Student: Which surface does the antibody cover on this target, a GNAT family acetyltransferase from Gammaproteobacteria? Here are the sequences.

Target: MTRLWNDLDKDISRKLKVQPELFFVAEVDGNVIASAMAGYDGHRSAIYYLVVSPAYQGRGVGRLLTGHIEEHLASIGCPKLDIHVRSSNKSVLALYHSLGYSVEDTLCAAKRLIPDTIKRGSGFG

Starting antibody Fv: VH: QVQLQQPGAELVKPGASVKLSCKASGYTDDNTQFNWVKQRPGQGLEWIGNIVLRNGVINYNEKFKRKATLTVDTSSSTAYMQLSSLTSDDSAVYYCVRYNVVTYILDYWGQGTLVTVSA VL: DIVMTQAAPSVSVTPGESVSISCRSSKSRFRIVPKNNIYWFLQRPGQSPQLLIYRVSNRFSGVPDRFSGSGSGTAFTLRISRVEAEDVGVYYCLQHEQLPLTFGAGTKLELK

Backbone model:
Amino acid sequence: MTRLWNDLDKDISRKLKVQPELFFVAEVDGNVIASAMAGYDGHRSAIYYLVVSPAYQGRGVGRLLTGHIEEHLASIGCPKLDIHVRSSNKSVLALYHSLGYSVEDTLCAAKRLIPDTIKRGSGFG
Amino acid sequence: QVQLQQPGAELVKPGASVKLSCKASGYTDDNTQFNWVKQRPGQGLEWIGNIVLRNGVINYNEKFKRKATLTVDTSSSTAYMQLSSLTSDDSAVYYCVRYNVVTYILDYWGQGTLVTVSA
Amino acid sequence: DIVMTQAAPSVSVTPGESVSISCRSSKSRFRIVPKNNIYWFLQRPGQSPQLLIYRVSNRFSGVPDRFSGSGSGTAFTLRISRVEAEDVGVYYCLQHEQLPLTFGAGTKLELK
């Protein structure tokens, strides 16, 4: 869906302007095979958009990338690292459980501040 | 620019301890991690360990874990390395090197402190 | 520990010509950008080391463009074109991909 790709590009563009040092990729011979974003606001940190190329899934890339993010955040004094995953994504939850993460009994509530639909013609223009 | 100020030399006796300093000045912030590097005369470079200025988190090279003790004084932007039970093998130049935790670059070296262990 | 090997302990070059210095790492599986680093440093006689190249191929601020770095996998090269007298010294590679940080043994550049 074109809209979803546009939203991801905007997220990457914004991240490159805010804490770009927390945008990580894994490379083999110059080819990107995985990526993740992390954020730290001085109070909380989180990993977002952990994506591993299908050809490299199940080979420890996600574990390696997460480990480097954990090491870095600890080095700058961050005491705790959250992940945000869909409750239906059992494989990702199992990965993080194996890395020592625990599911917390808390609810997330969200409000969109900027509408997704920026094209006038795509709506009802 | 960041500058790393180290004393030029220390003369010490075998069996004693010495505490080396590295003061960061110029543009300084909490993004500094100090790395310590040993160079014996006519020889290569060995990494000893590092310490984060902001919170004192330390990593040691296992080879030096019983020789070196790293500390920081955040208020003065100064890192310290204490070398214990000195022997002639400890005679070397000791450098501090800044790692910037934001750019991920080891970029600036101090002038080094020459430690001479002599009876 | 990752071993960084600079097979040539010295190289000699005629001023104005080019030279390459090699460094090989004993291990590399995946490289995490931007956190992982491969560096080249120059230590001129009587001076502390200074940064030339970071992240395999990026020149540090103030480094002349006649210095270039390249490499992939485990093999890395520093190339110096139009060598000048001020380039004399010992060149070290360094890996910051895995602790402990490890340097190559150094390659001394001499003029003929």

Tutor: It covers a strand, a neighbouring helix and nearby loops. All structures and binding changes here are computed predictions, not observations. Numbering is sequential along each chain.

Student: The first round is heavy-chain N55→K with light-chain R31→I/I32→G/L99→I. R31 pairs backbones with target E27, and I32 nestles among target F24, A26, L64, L65 and H68. Would this hurt the grip?

Tutor: Yes, predicted binding weakens greatly, with no reliable pose. Glycine probably leaves that hydrophobic patch uncovered, though the other substitutions may contribute.

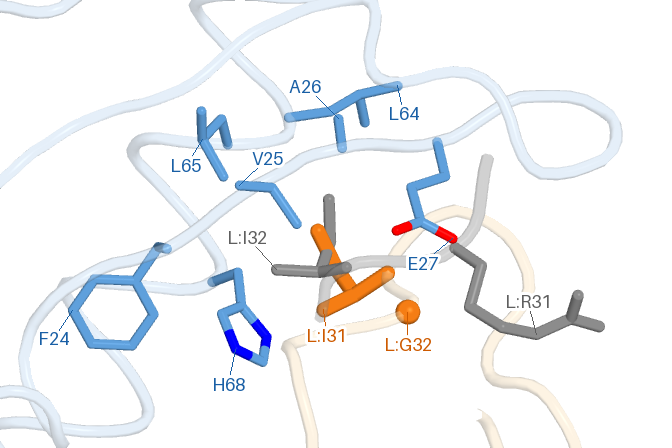
Light-chain I32→G/R31→I near target F24, E27 and L64, with old side chains gray, new ones orange and target residues blue. Only one of the repeated predictions is pictured each time, with dashes for its possible hydrogen bonds; the discussion ignores those that don't recur across predictions.

Student: Next is heavy-chain R54→E with light-chain R29→E/K35→Q/E97→L. R29 hydrogen-bonds to target R59's backbone, and K35 salt-bridges target E71. Is this preferred over the incumbent?

Tutor: No, the incumbent is predicted to bind far better. The variant finds no settled pose, perhaps because losing three positive charges suits this acidic surface poorly.

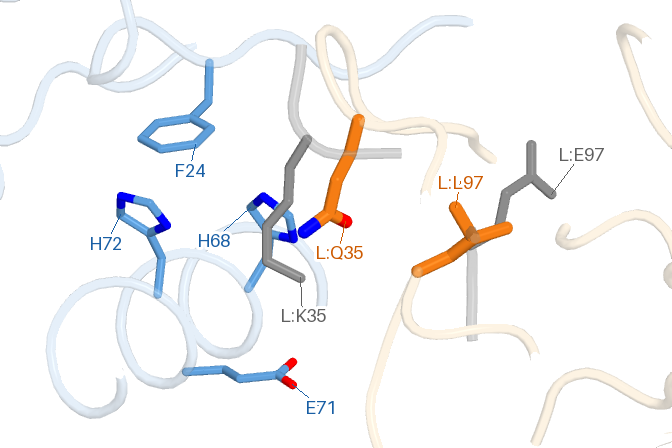
Light-chain K35→Q/E97→L near target H68, E71 and H72.

Student: What would you anticipate from heavy-chain V57→L/Y104→I? Y104, in CDR-H3, packs against target E21, F24 and H72, hydrogen-bonding to E21 and H72.

Tutor: A steep predicted decline, without a dependable pose. Isoleucine lacks tyrosine's reach and hydroxyl, which may matter here.

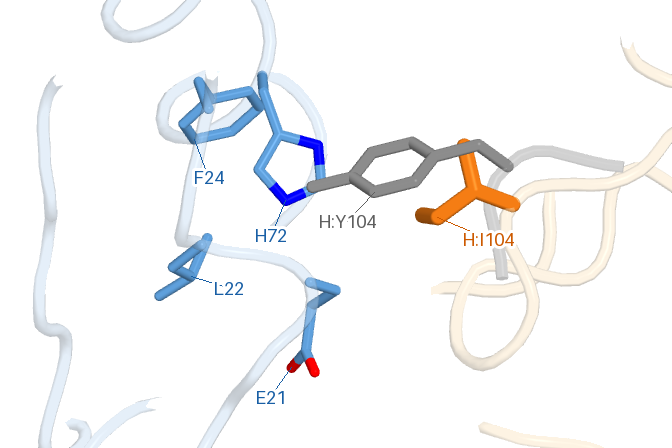
Heavy-chain Y104→I, overlaid on the earlier pose, near target E21, F24 and H72.

Student: Would heavy-chain V101→I/Y104→L with light-chain K35→L/Q98→G hurt? V101 rests on target I76, and K35 lies against target H72.

Tutor: No, binding should hold steady, so the incumbent stays. In a shifted pose, heavy-chain L104 meets target Q19, E21 and L22, and light-chain L35 pairs backbones with target F23. These gains seem to offset the lost polar bonds.

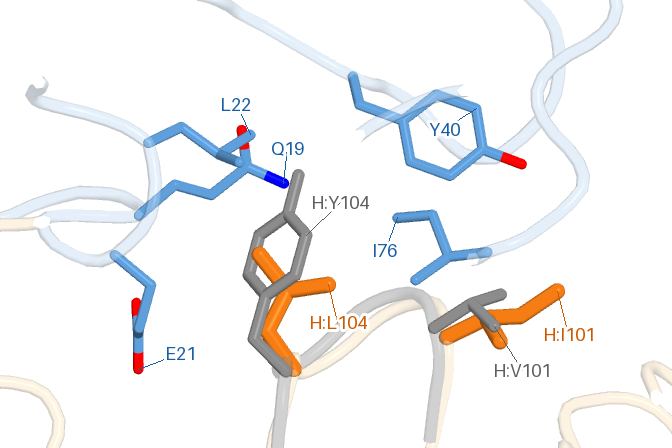
Heavy-chain Y104→L/V101→I near target L22 and I76, with the old binder overlaid on the new pose.

Student: Is heavy-chain V52→I/Y104→L with light-chain R31→K preferred? V52 grazes target S75, and R31 bonds to target E27's backbone.

Tutor: No, the prediction strongly favors the incumbent, and no clear pose emerges. Leucine at 104 was just tolerated, so its companions may matter, but the contacts don't explain how.

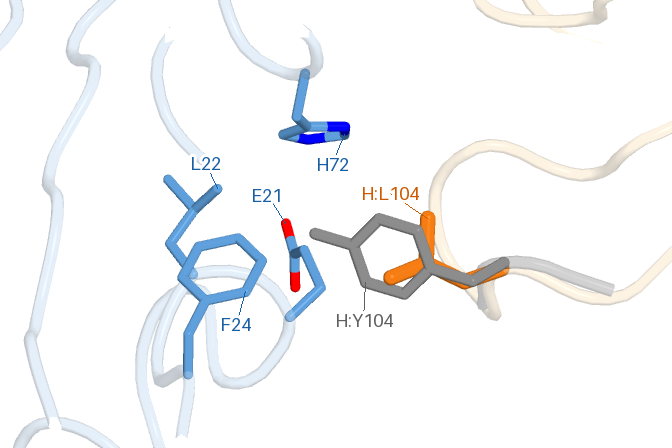
Heavy-chain Y104→L, overlaid on the earlier pose, near target E21, F24 and H72.

Student: What about heavy-chain R54→K with light-chain P34→L? R54 brushes target I76, and P34, in CDR-L1, sits on target F24.

Tutor: A predicted improvement, making this the incumbent. The pose shifts: light-chain L34 covers target L22, F23 and F24, while heavy-chain V52 gains target I76 and G77. Leucine plausibly offers more hydrophobic surface and frees the backbone to follow the strand, though K54, now near target G42, may share the credit.

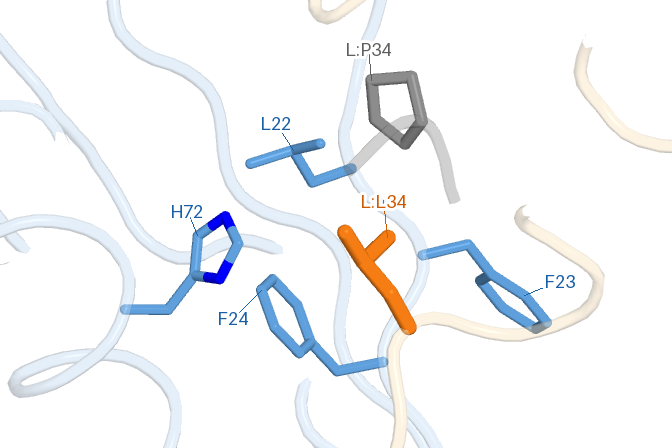
Light-chain P34→L near target L22, F23 and F24, with the old binder overlaid on the new pose.

Student: Would heavy-chain Q33→G with light-chain F30→V/L34→F/R55→T hurt? Q33 bonds to target S75's backbone, F30 covers target V28 and L64, and L34 has its new contacts.

Tutor: Yes, modelled binding drops sharply, with no trustworthy pose. Valine may underfill one hydrophobic site while phenylalanine fits the other poorly.

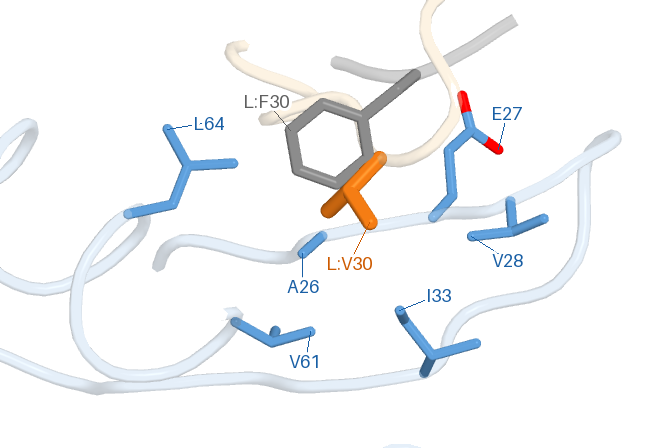
Light-chain F30→V near target V28 and L64.

Student: Is heavy-chain Q33→V/Y104→L with light-chain Q98→R preferred? Y104 now lies on target P20, E21 and L22 and bonds to target Y40's backbone; Q98 has no steady contact.

Tutor: No, neither is predicted to bind better, so the incumbent stays. Heavy-chain L104 keeps target P20 and L22, and light-chain R98 reaches target H68. The hydrogen bonds from Q33 and Y104 appear replaceable.

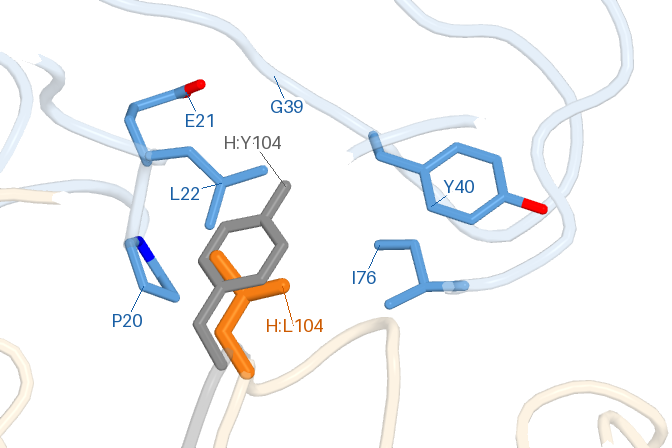
Heavy-chain Y104→L near target P20, L22 and Y40.

Student: What would heavy-chain V52→F/Y104→R with light-chain S28→H do? V52 packs against target I76 and G77, and S28 skims target D29.

Tutor: Expect a large decline, with no convincing pose. Phenylalanine may crowd the helix end, and arginine brings charge to largely nonpolar contacts.

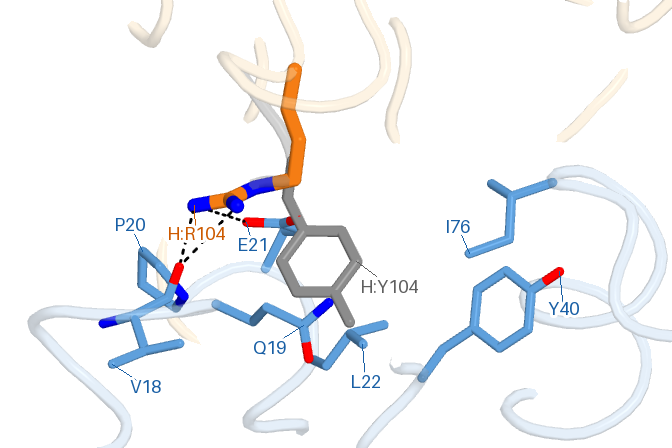
Heavy-chain Y104→R near target P20, E21 and L22.

Student: Would heavy-chain N59→Q with light-chain R31→S/L34→A/K35→I hurt? N59 bonds to target S75's backbone. R31 and K35 now salt-bridge target E27, and K35 pairs backbones with target F23.

Tutor: Yes, predicted binding weakens. The pose moves, both salt bridges and the bonds from N59 and K35 go, and light-chain A34 reaches only target F24. A new bridge from light-chain K27 apparently cannot compensate.

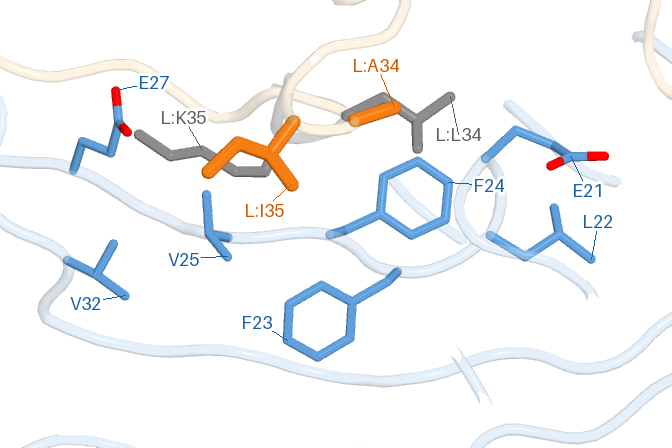
Light-chain K35→I/L34→A near target F23, F24 and E27.

Student: Is heavy-chain K54→R/V102→W with light-chain R29→E/L34→I preferred? V102 touches target D41, R29 pairs backbones with target D29, and L34 spans target L22 to F24.

Tutor: No, the incumbent should bind far better; the variant has no reliable pose. Glutamate might repel target D29, or tryptophan might be too bulky.

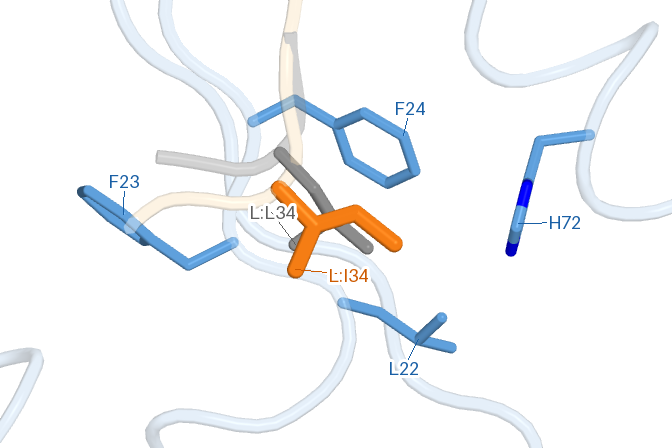
Light-chain L34→I near target L22, F23 and F24.

Student: And heavy-chain N55→S with light-chain F30→T/R31→N? N55 bonds to target G77's backbone, F30 covers target V28 and L64, and R31 bridges target E27.

Tutor: A large predicted decline, with the pose unresolved. Losing both an aromatic contact and a charge pair probably loosens CDR-L1.

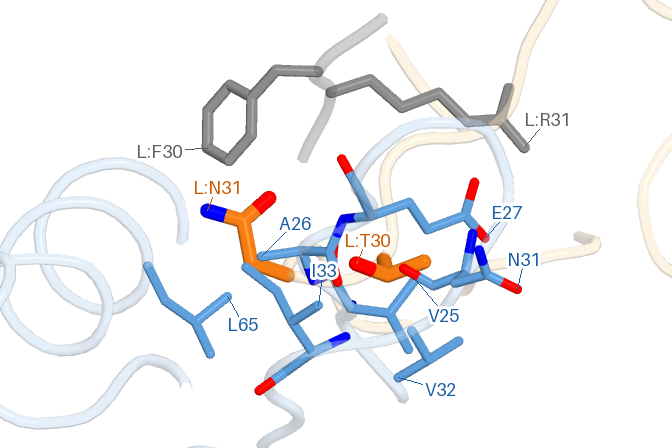
Light-chain R31→N/F30→T, overlaid on the earlier pose, near target A26 and E27.

Student: Would heavy-chain V102→T with light-chain E97→L hurt? V102 leans on target D41, while E97 has no steady partner.

Tutor: Yes, computed binding weakens greatly and no firm pose remains. The contacts don't explain so large an effect.

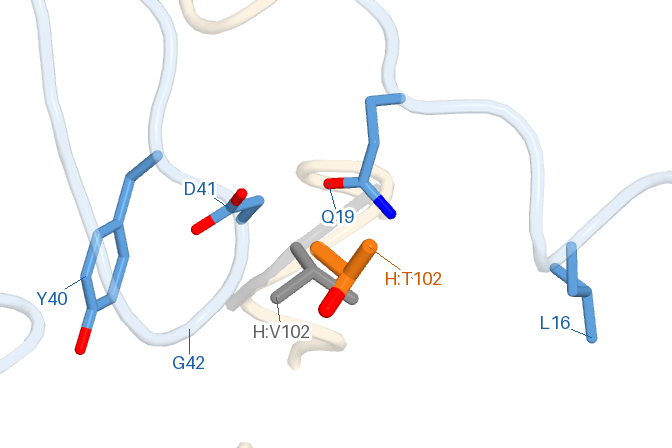
Heavy-chain V102→T, overlaid on the earlier pose, near target Y40 and D41.

Student: Is heavy-chain V102→T/Y104→L with light-chain K35→F/L99→K preferred? Y104 covers target P20 to L22, K35 touches target F23, V25 and E27, and L99 has no steady contact.

Tutor: Yes, it is predicted to bind better and becomes the incumbent. Light-chain F35 loses the salt bridge but keeps the backbone bond and lies on target F23 and V25, which plausibly suit an aromatic ring. Heavy-chain L104 holds target P20 and L22. No substitution earns sole credit, and V102→T evidently depends on context.

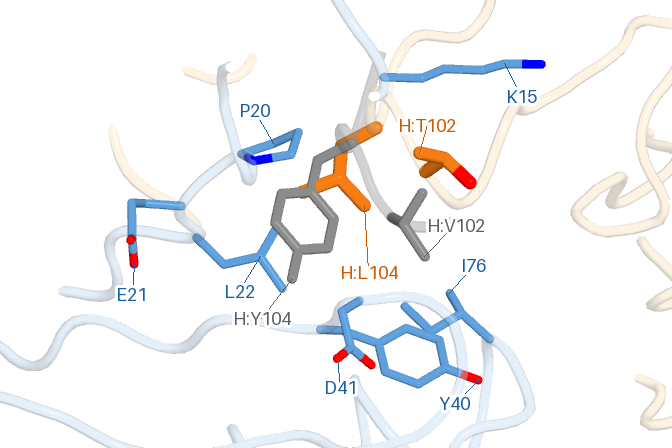
Heavy-chain Y104→L/V102→T near target P20, L22 and D41.

Student: What would you anticipate from heavy-chain Q33→V/L104→H with light-chain F35→E/K99→L? L104 and F35 make those hydrophobic contacts, Q33 bonds to target S75, and K99 grazes it.

Tutor: A severe predicted decline, without a credible pose. Two nonpolar contacts turn polar, and glutamate may also repel target E27.

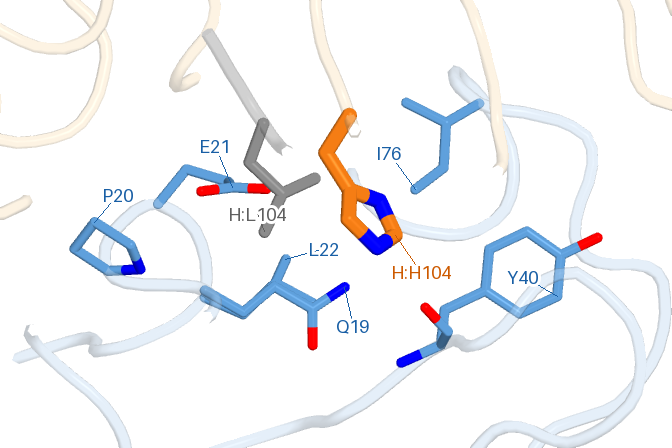
Heavy-chain L104→H near target P20 and L22.

Student: Would heavy-chain Q33→V with light-chain V56→A/E97→L hurt? Only Q33 has a steady contact, its bond to target S75's backbone.

Tutor: No, predicted binding improves, and this becomes the incumbent. Heavy-chain V33 merely brushes target I76, and the other two make no lasting contact. The contacts leave the gain unexplained, and Q33→V and E97→L both appeared in losing variants.

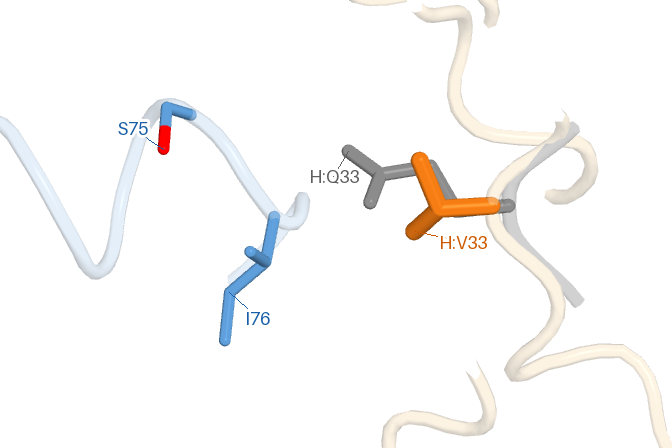
Heavy-chain Q33→V near target S75 and I76.

Student: Is heavy-chain V52→P/Y99→L/T103→S with light-chain L34→F preferred? V52 packs against target I76 and G77, L34 against target L22 and F24; Y99 and T103 make only glancing contacts.

Tutor: No, the incumbent is predicted to bind far better. Light-chain F34 trades target L22 for E21 and H72. Heavy-chain P52 only skims target S75, and heavy-chain N59 loses its bond there. Weaker contact at the helix end may explain much of this.

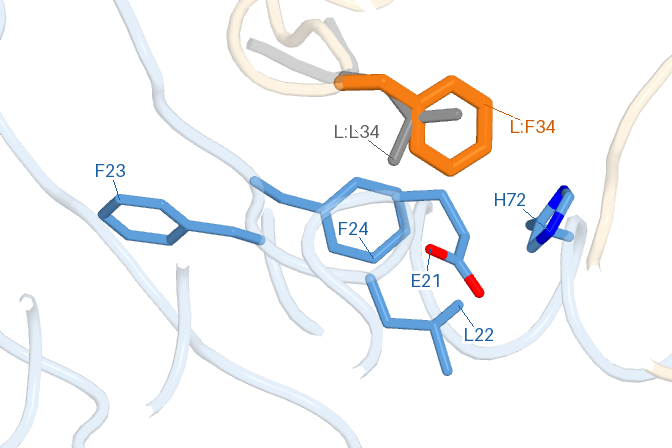
Light-chain L34→F near target E21, F24 and H72.

Student: Which design is best overall?

Tutor: The one from round sixteen, carrying heavy-chain Q33→V/R54→K/V102→T/Y104→L and light-chain P34→L/K35→F/V56→A/E97→L/L99→K. It is predicted to bind far better than the start, with moderate confidence in its interface.

Final design: VH: QVQLQQPGAELVKPGASVKLSCKASGYTDDNTVFNWVKQRPGQGLEWIGNIVLKNGVINYNEKFKRKATLTVDTSSSTAYMQLSSLTSDDSAVYYCVRYNVTTLILDYWGQGTLVTVSA VL: DIVMTQAAPSVSVTPGESVSISCRSSKSRFRIVLFNNIYWFLQRPGQSPQLLIYRASNRFSGVPDRFSGSGSGTAFTLRISRVEAEDVGVYYCLQHLQKPLTFGAGTKLELK

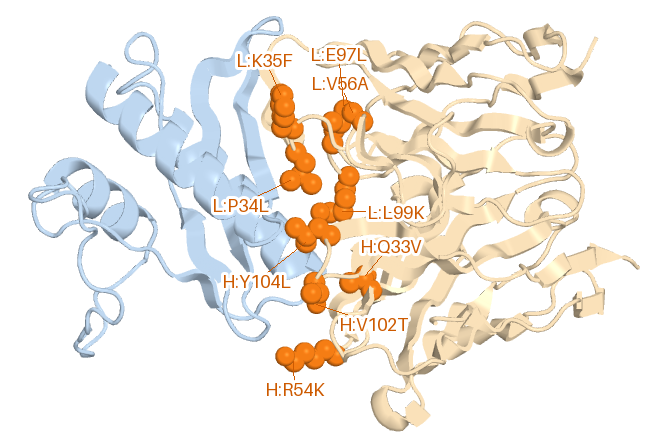
The final complex, with the target pale blue, the binder pale orange and side chains that differ from the start as orange spheres.

Student: So what does this target want from a binder?

Tutor: The predictions favor a loop running alongside its strand: light-chain R29, R31, V33 and F35 pair backbones with target D29, E27, V25 and F23. Light-chain F30, I32 and L34 supply sizeable hydrophobic side chains for the patch around target F24, A26 and L64. F35 covers target F23 and V25, and R31 supplies positive charge for target E27.

On the heavy chain, they favor leucine at 104 against target P20 and L22, valines at 52 and 101 against target I76, and polar K54, N55 and N59 bonding to the backbones of target G42, G77 and S75.

They disfavor shrinking light-chain F30 or I32, replacing light-chain L34, glutamate at light-chain 29 or 35, and arginine or histidine at heavy-chain 104. Since substitutions always came in groups, each of these preferences is an inference.